# Minibinder mutants against acyl-coenzyme A thioesterase 13

The target was acyl-coenzyme A thioesterase 13 from Diphyllobothriidae.

Target sequence: MSALAVVKIIRSLASDGGFNAVFAPLQVVLADQNCLKCRFQVTKETSNSLNTLHGGYIATLVDFISSVDLVRRGRLAHVSVELSTSYVKAAKMDSWVSVESYILKLGKTLAFCEVSLFDEASGSLLAKGKHTKYIMP

Starting binder: GVRLMIANTPDPGGDPKKSLLMVLVYDKNEDSDDPDDDELVYVFTKVLPKARARRIVSAVRRAKTAAEAEAILREAKAQ

Folding the sequences together gives this model.
């Protein structure tokens, strides 16, 4: 459950040569029983044409970080049932974003996950996502 | 010692001949019974043919150290 263990999980999931490679730069800040907290800087690679954090990246991050949060809790195999993201405020290129993941309920069959993104400097909510996952036996 | 967590499940992409294999390799802390004191040293994740997944699981379960398990999985990853 240490932050170093979460880094290893992220590296493994980001190393397949696919889309998840964009998450390799995530920095783990905290990994305790309740919260997985990460941070990253908005770059040109992760921005839309208006130089703000791409909404598609945010949605995929909700999926990715909640998956990491389940793996660190010993639930290794799961598939998405529902993913939703609410976009509250744009994140400008070069700003730092704080990401907080909570497993609201971890059942035998279903996990209900919540991920929030905050502007690191101001603390303002940028986006909030919910992810329902089926836990494979 | 070594502690393994293994998930060998059907390919979520739907290919009936493949598995999603995930293995977490812990270097077991011999001075503690708390699994949270074990060090996670390697994480393996790959979609691969079911027969290959079974062979990897069999080989890694025979490992006696975390270093041995890691070496098996790194070789399997490179293939």
């Amino acid at each position: 459950m240490s932050a170093l263990a979460v880094v290893k999980i992220i590296r493994s999931l980001a190393s397949d040569g696919g889309f998840n490679a964009v998450f390799a730069p995530l920095q783990v800040v905290l990994a305790d029983q309740n919260c997985l907290k990460c941070r990253f800087q908005v770059t040109k690679e992760t921005s839309n044409s208006l130089n703000t954090l791409h909404g598609g990246y945010i949605a995929t991050l909700v999926d990715f970080i909640s998956s990491v949060d389940l793996v660190r809790r010993g639930r290794l195999a799961h598939v998405s049932v529902e993913l939703s993201t609410s976009y509250v405020k744009a994140a400008k290129m070069d700003s730092w974003v704080s990401v907080e993941s909570y497993i609201l309920k971890l059942g035998k069959t279903l996990a209900f996950c919540e991920v929030s993104l905050f502007d690191e400097a101001s603390g303002s909510l940028l986006a909030k996502g919910k992810h329902t996952k089926y836990i494979m036996p | 010692g070594v502690r393994l967590m293994i998930a060998n499940t059907p390919d979520p992409g739907g290919d009936p001949k493949k598995s999603l294999l995930m293995v977490l390799v812990y270097d077991k802390n011999e001075d503690s019974d708390d699994p949270d004191d074990d060090e996670l040293v390697y994480v393996f994740t790959k979609v691969l043919p079911k027969a290959r997944a079974r062979r990897i699981v069999s080989a890694v379960r025979r490992a006696k150290t975390a270093a041995e398990a890691e070496a098996i999985l790194r070789e399997a990853k490179a293939q």

All structures and binding outcomes described here were computed, and none was measured.

## M5→Q + M22→R

When M5→Q + M22→R was introduced into the starting binder, predicted binding improved greatly. On strand 2, M22 had rested against target V71 and L76; R22 kept the L76 contact and added a hydrogen bond to its backbone. On strand 1, Q5 only grazed target G74 and L76, where M5 had packed. The hydrogen bond may explain the gain, though neither mutation was tested alone. This mutant became the template, the best design so far and the basis for further mutations.

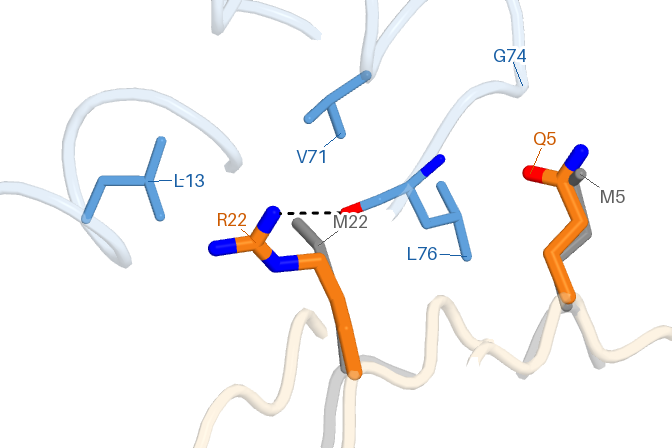
M22→R and M5→Q near target L13, V71, G74 and L76, with old side chains gray, new ones orange and target residues blue. Each close-up shows one of several predicted models, with close polar atoms joined by dashes; only those that persist from model to model count as bonds in the text.

## D36→E

With D36→E engineered in, the binder was predicted to be an essentially unchanged partner. The longer loop residue hydrogen-bonded to the backbone of target M1, which D36 had only brushed, but this brought no evident benefit. The template kept D36.

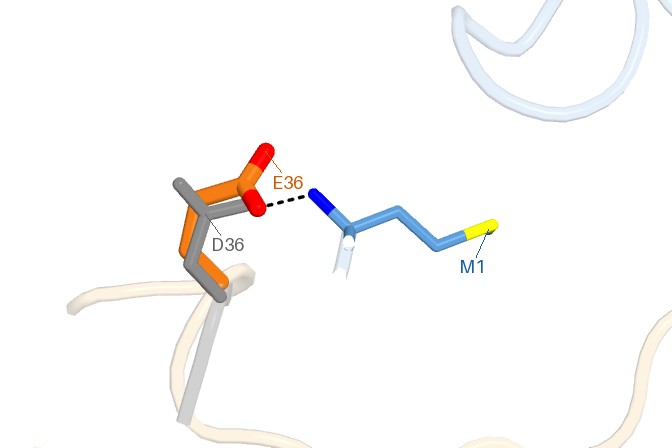
D36→E beside target M1.

## Y26→V + L40→Y

Swapped into the template, Y26→V + L40→Y severely impaired modelled binding, leaving no reliable bound arrangement. Y26 on strand 2 had touched target M1, while L40 on strand 3 had packed against target A5 and I9 and made a backbone hydrogen bond to K8. Valine may have been too short, or tyrosine too bulky against the target helix. Both were dropped.

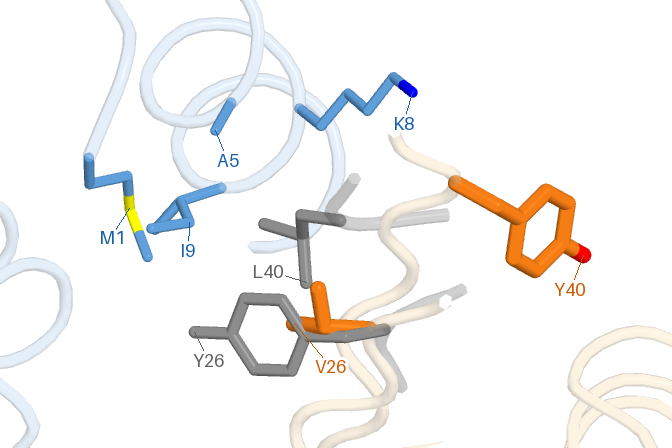
L40→Y and Y26→V laid onto the template's pose, with target M1, A5, K8 and I9.

## V43→I

Introducing V43→I lowered the binder's predicted affinity. This strand 3 position still lay against target I9 and S12, but its backbone hydrogen bond to S12 disappeared, as did the contact between binder L24 and target V71. The extra carbon perhaps pushed the strand away from the helix. V43 stayed.

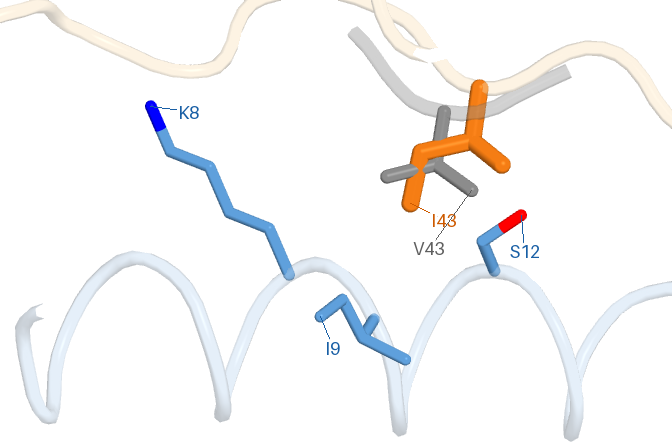
V43→I with target K8, I9 and S12.

## A7→S + P12→L

Compared with the template, A7→S + P12→L produced looser computed binding. S7 on strand 1 still met target L76, but placed a polar hydroxyl near a hydrophobic side chain. In the binder's loop, L12 contacted target M136, whereas P12 had contacted V79. Either change could have been responsible, and neither was kept.

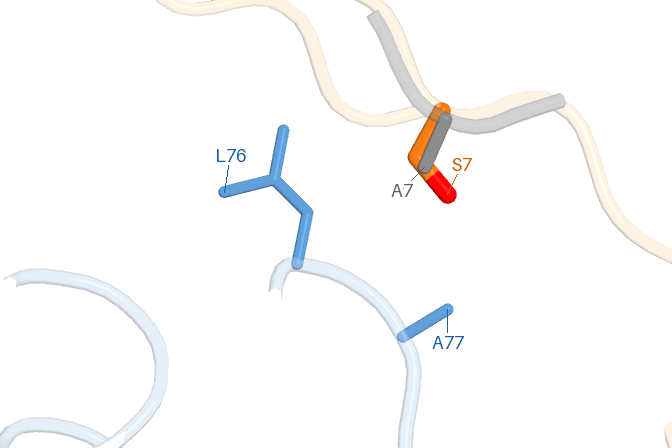
A7→S with target L76 and A77.

## T45→H + K77→Y

In the T45→H + K77→Y mutant, the predicted association was far weaker than in the template, and the binder could not be placed reliably. K77 on helix 2 had formed a salt bridge with target D16, which neutral tyrosine could not reproduce. T45 on strand 3 had skimmed target L13 and D16, where histidine may have lacked room. The pair was discarded.

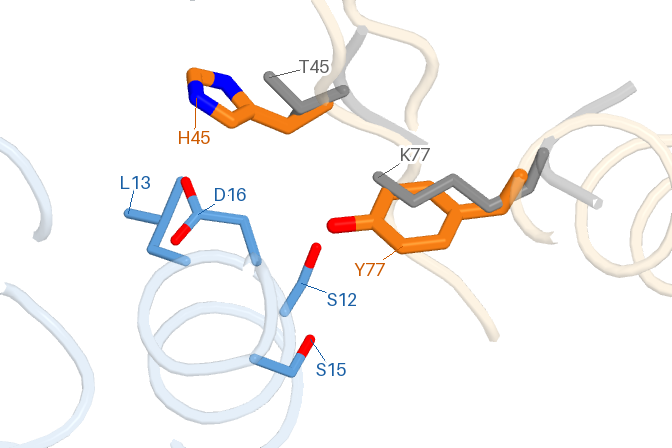
T45→H and K77→Y with target S12, L13, S15 and D16.

## L20→F

When L20→F was introduced into the template, predicted binding improved. L20 on strand 2 had scarcely reached target A77, but the larger ring settled against it, while binder T9 lost its own A77 contact. The small alanine probably left space that an aromatic side chain filled better. This mutant became the template.

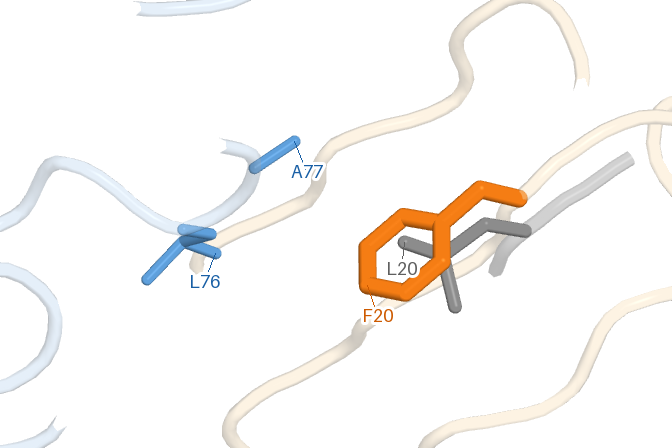
L20→F with target L76 and A77.

## L24→F + D36→S

With L24→F + D36→S engineered in, the binder was expected to be a much looser partner. F24 on strand 2 retained leucine's contacts with target V71 and L76 and also reached M1 and I9, which may have reflected crowding. S36 lost the hydrogen bond that D36 made to the target M1 backbone in this template. Neither mutation was carried forward.

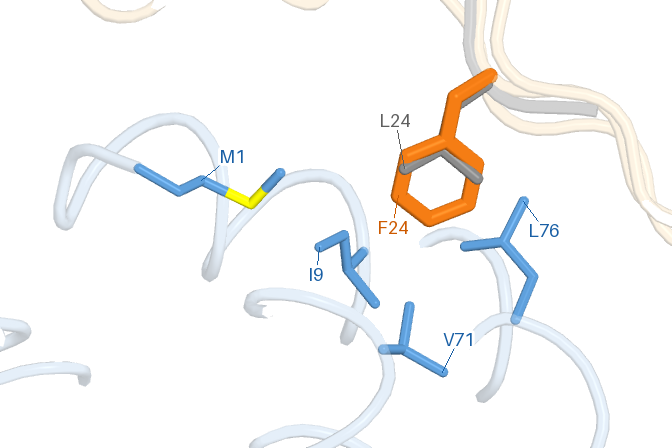
L24→F with target M1, I9, V71 and L76.

## R22→I + L40→R

Swapped into the template, R22→I + L40→R sharply impaired predicted binding. I22 touched target L76 and A77 but could not supply arginine's hydrogen bond. R40 gave up leucine's packing and backbone hydrogen bond, merely brushing the like-charged target K8. Binder A7, F20 and L24 lost contacts, while D37 gained target L4 and K8, and E39 gained target S2, suggesting that the binder had shifted. The template was retained.

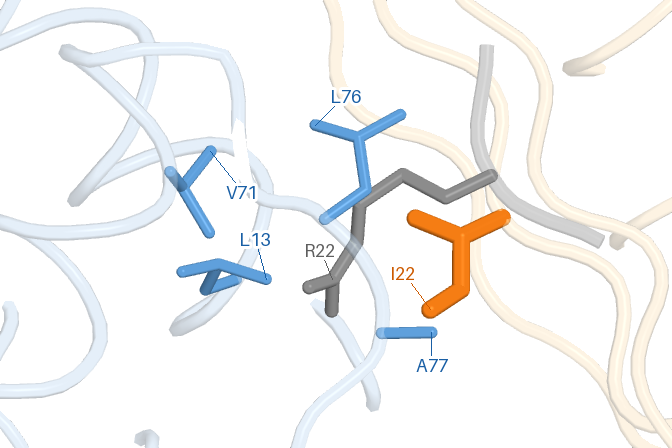
R22→I with target L13, V71, L76 and A77.

## E39→S

Introducing E39→S left the binder's predicted affinity about the same. E39 on strand 3 had formed a salt bridge with target K8, and serine made no lasting contact. The bridge apparently contributed little, as is common for ion pairs exposed to water. E39 remained.

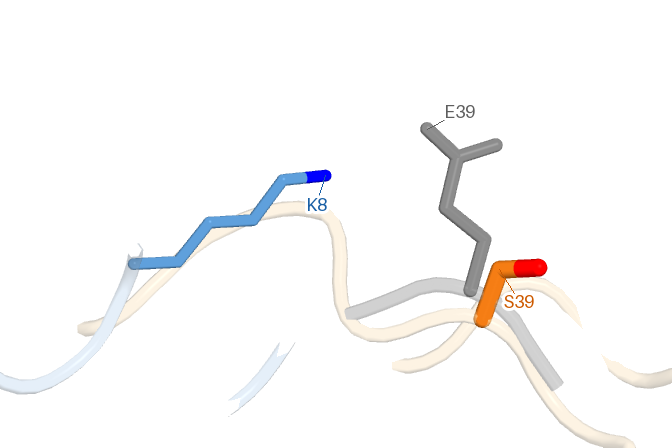
E39→S beside target K8.

## A7→Y + Y26→F

Relative to the template, A7→Y + Y26→F produced far looser modelled binding, with no dependable placement on the target. Binder A7 had fitted against target L76, where a tyrosine ring probably could not fit. Y26→F only removed a hydroxyl from the ring touching target M1, so it seemed the less likely cause. The mutant was set aside.

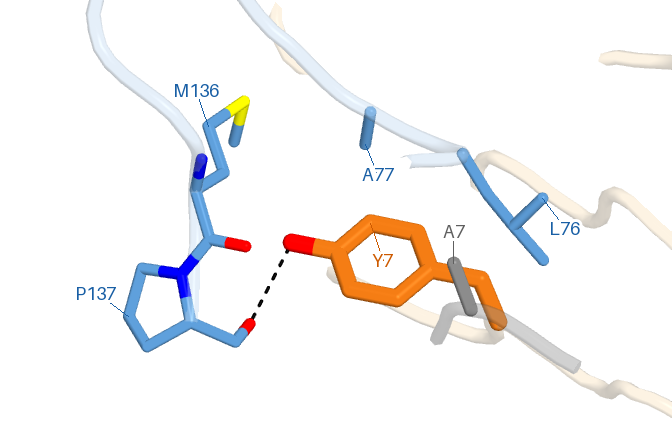
A7→Y with target L76, A77, M136 and P137.

## L24→F + D36→L

In the L24→F + D36→L mutant, predicted binding was much weaker than in the template. F24 added target I9 to its contacts with V71 and L76, but L36 lost the hydrogen bond to target M1, and binder Y26 also parted from M1. Excess bulk at 24, loss of the acid at 36, or both could account for this. Neither was adopted.

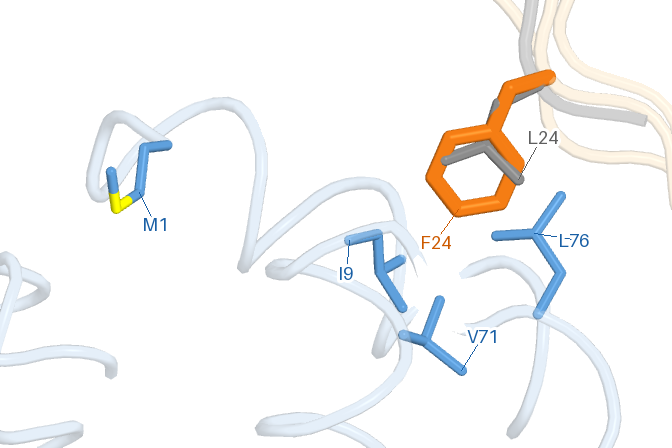
L24→F among target M1, I9, V71 and L76.

## T9→V + Y26→F

With T9→V + Y26→F engineered in, the binder was predicted to be a tighter partner. On strand 1, V9 kept threonine's contact with target M136 and added A77, while F26 lay against target M1 as tyrosine had. Each mutation removed a hydroxyl near nonpolar target residues, plausibly making burial easier, though their contributions were not separated. Both entered the template.

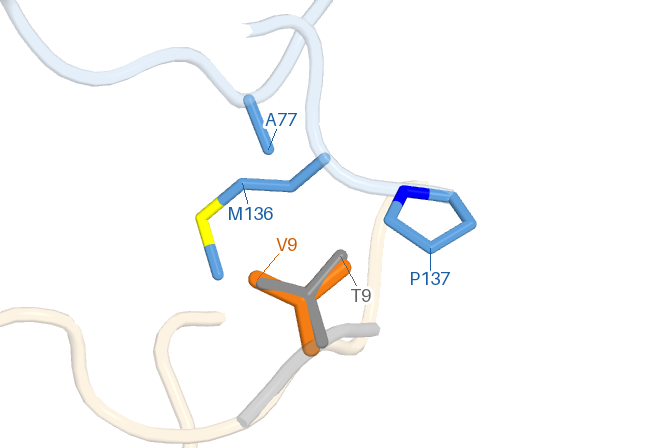
T9→V with target A77, M136 and P137.

## V9→L

Swapped into the new template, V9→L greatly impaired computed binding. Leucine held on to target M136 but lost A77, and binder P12 came away from target V79. Both side chains were hydrophobic, so valine's compact, β-branched shape was probably what mattered. V9 stayed.

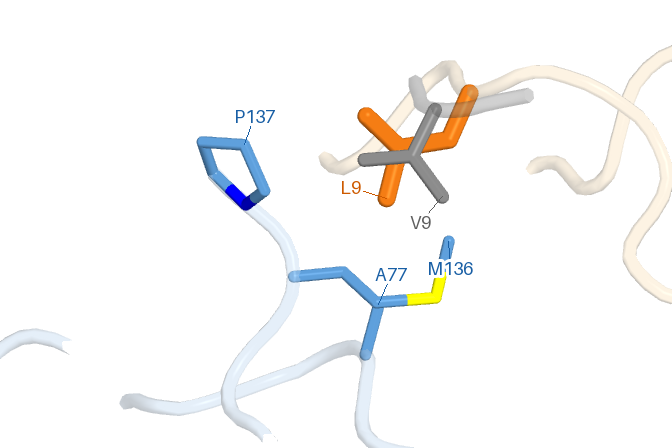
V9→L with target A77, M136 and P137.

## R22→V

Introducing R22→V steeply lowered the binder's predicted affinity. Valine still touched target L76 but made no hydrogen bond to its backbone, and binder L24 lost target V71. This single mutation suggested that arginine's reach and hydrogen bonding offered something a short nonpolar residue could not. R22 was kept.

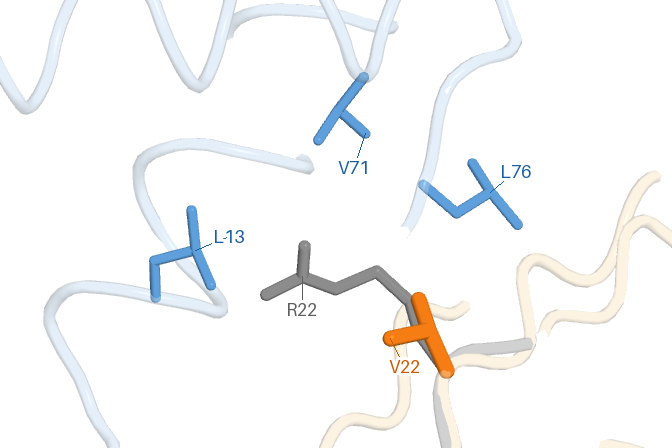
R22→V with target L13, V71 and L76.

## L24→F + K77→G

Compared with the template, L24→F + K77→G produced far looser predicted binding. F24 again spread onto target M1 and I9, while binder V43 lost its I9 contact and its backbone hydrogen bond to target S12. Glycine removed the salt bridge to target D16 and may also have loosened helix 2. Both mutations were dropped.

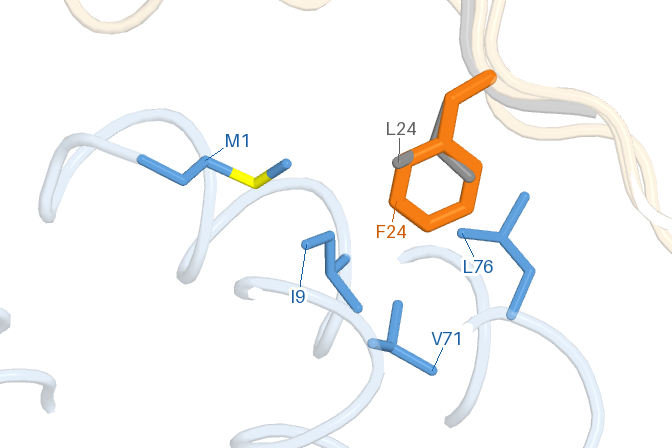
L24→F beside target M1, I9, V71 and L76.

## R22→V + K77→G

In the R22→V + K77→G mutant, the modelled association was far weaker than in the template. The hydrogen bond to target L76 and the salt bridge to target D16 were gone, and binder L24 no longer met target V71. R22→V alone had already been very costly, so the effect of K77→G remained unclear. The template was unchanged.

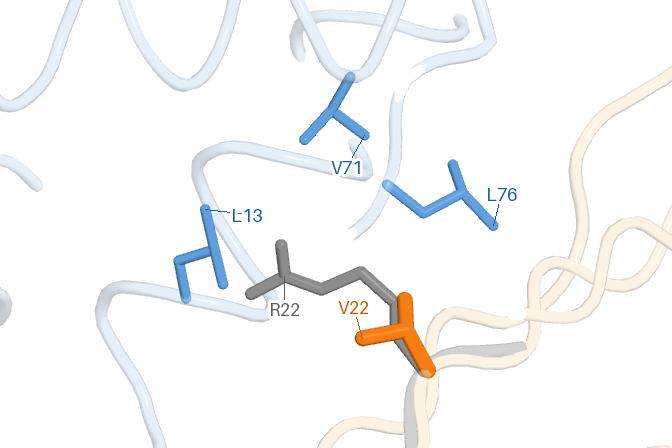
R22→V beside target L13, V71 and L76.

## M5→Q + T9→V + L20→F + M22→R + Y26→F

The best design overall carried these five mutations. It was predicted to bind far better than the starting binder, and its interface was modelled with confidence.

Final binder: GVRLQIANVPDPGGDPKKSFLRVLVFDKNEDSDDPDDDELVYVFTKVLPKARARRIVSAVRRAKTAAEAEAILREAKAQ

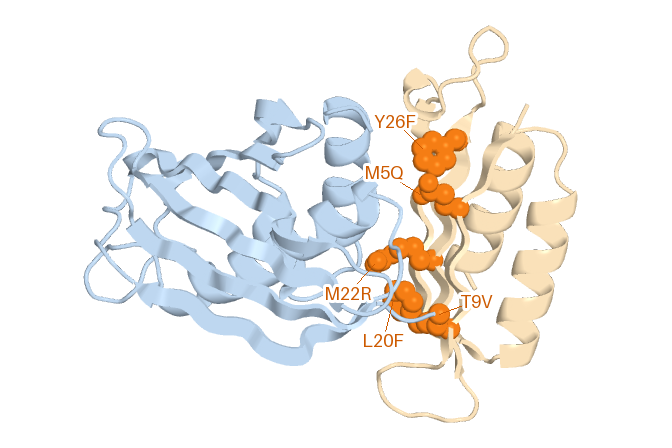
The final complex, with the target pale blue, the binder pale orange and side chains that differ from the start as orange spheres.

## What the predictions favored

Around target V71, L76, A77, V79 and M136, the predictions favored closely sized nonpolar binder residues: small A7, compact V9, loop residue P12, aromatic F20 and aliphatic L24. Beside them, R22 supplied a long hydrogen-bond donor for the target L76 backbone.

Along the target helix from A5 to S12, they favored binder L40 and V43, which combined packing with backbone hydrogen bonds. Aromatic F26 and acidic D36 met target M1, and positively charged K77 paired with target D16, although support for these came from double mutants. The salt bridge from binder E39 appeared dispensable.

The clearest things to avoid in the binder were leucine at 9, isoleucine at 43 and short hydrophobic residues at 22. Predicted binding also fell in every double mutant that replaced A7, P12, L40 or K77, removed the ring at 26 or the acid at 36, or put phenylalanine at 24.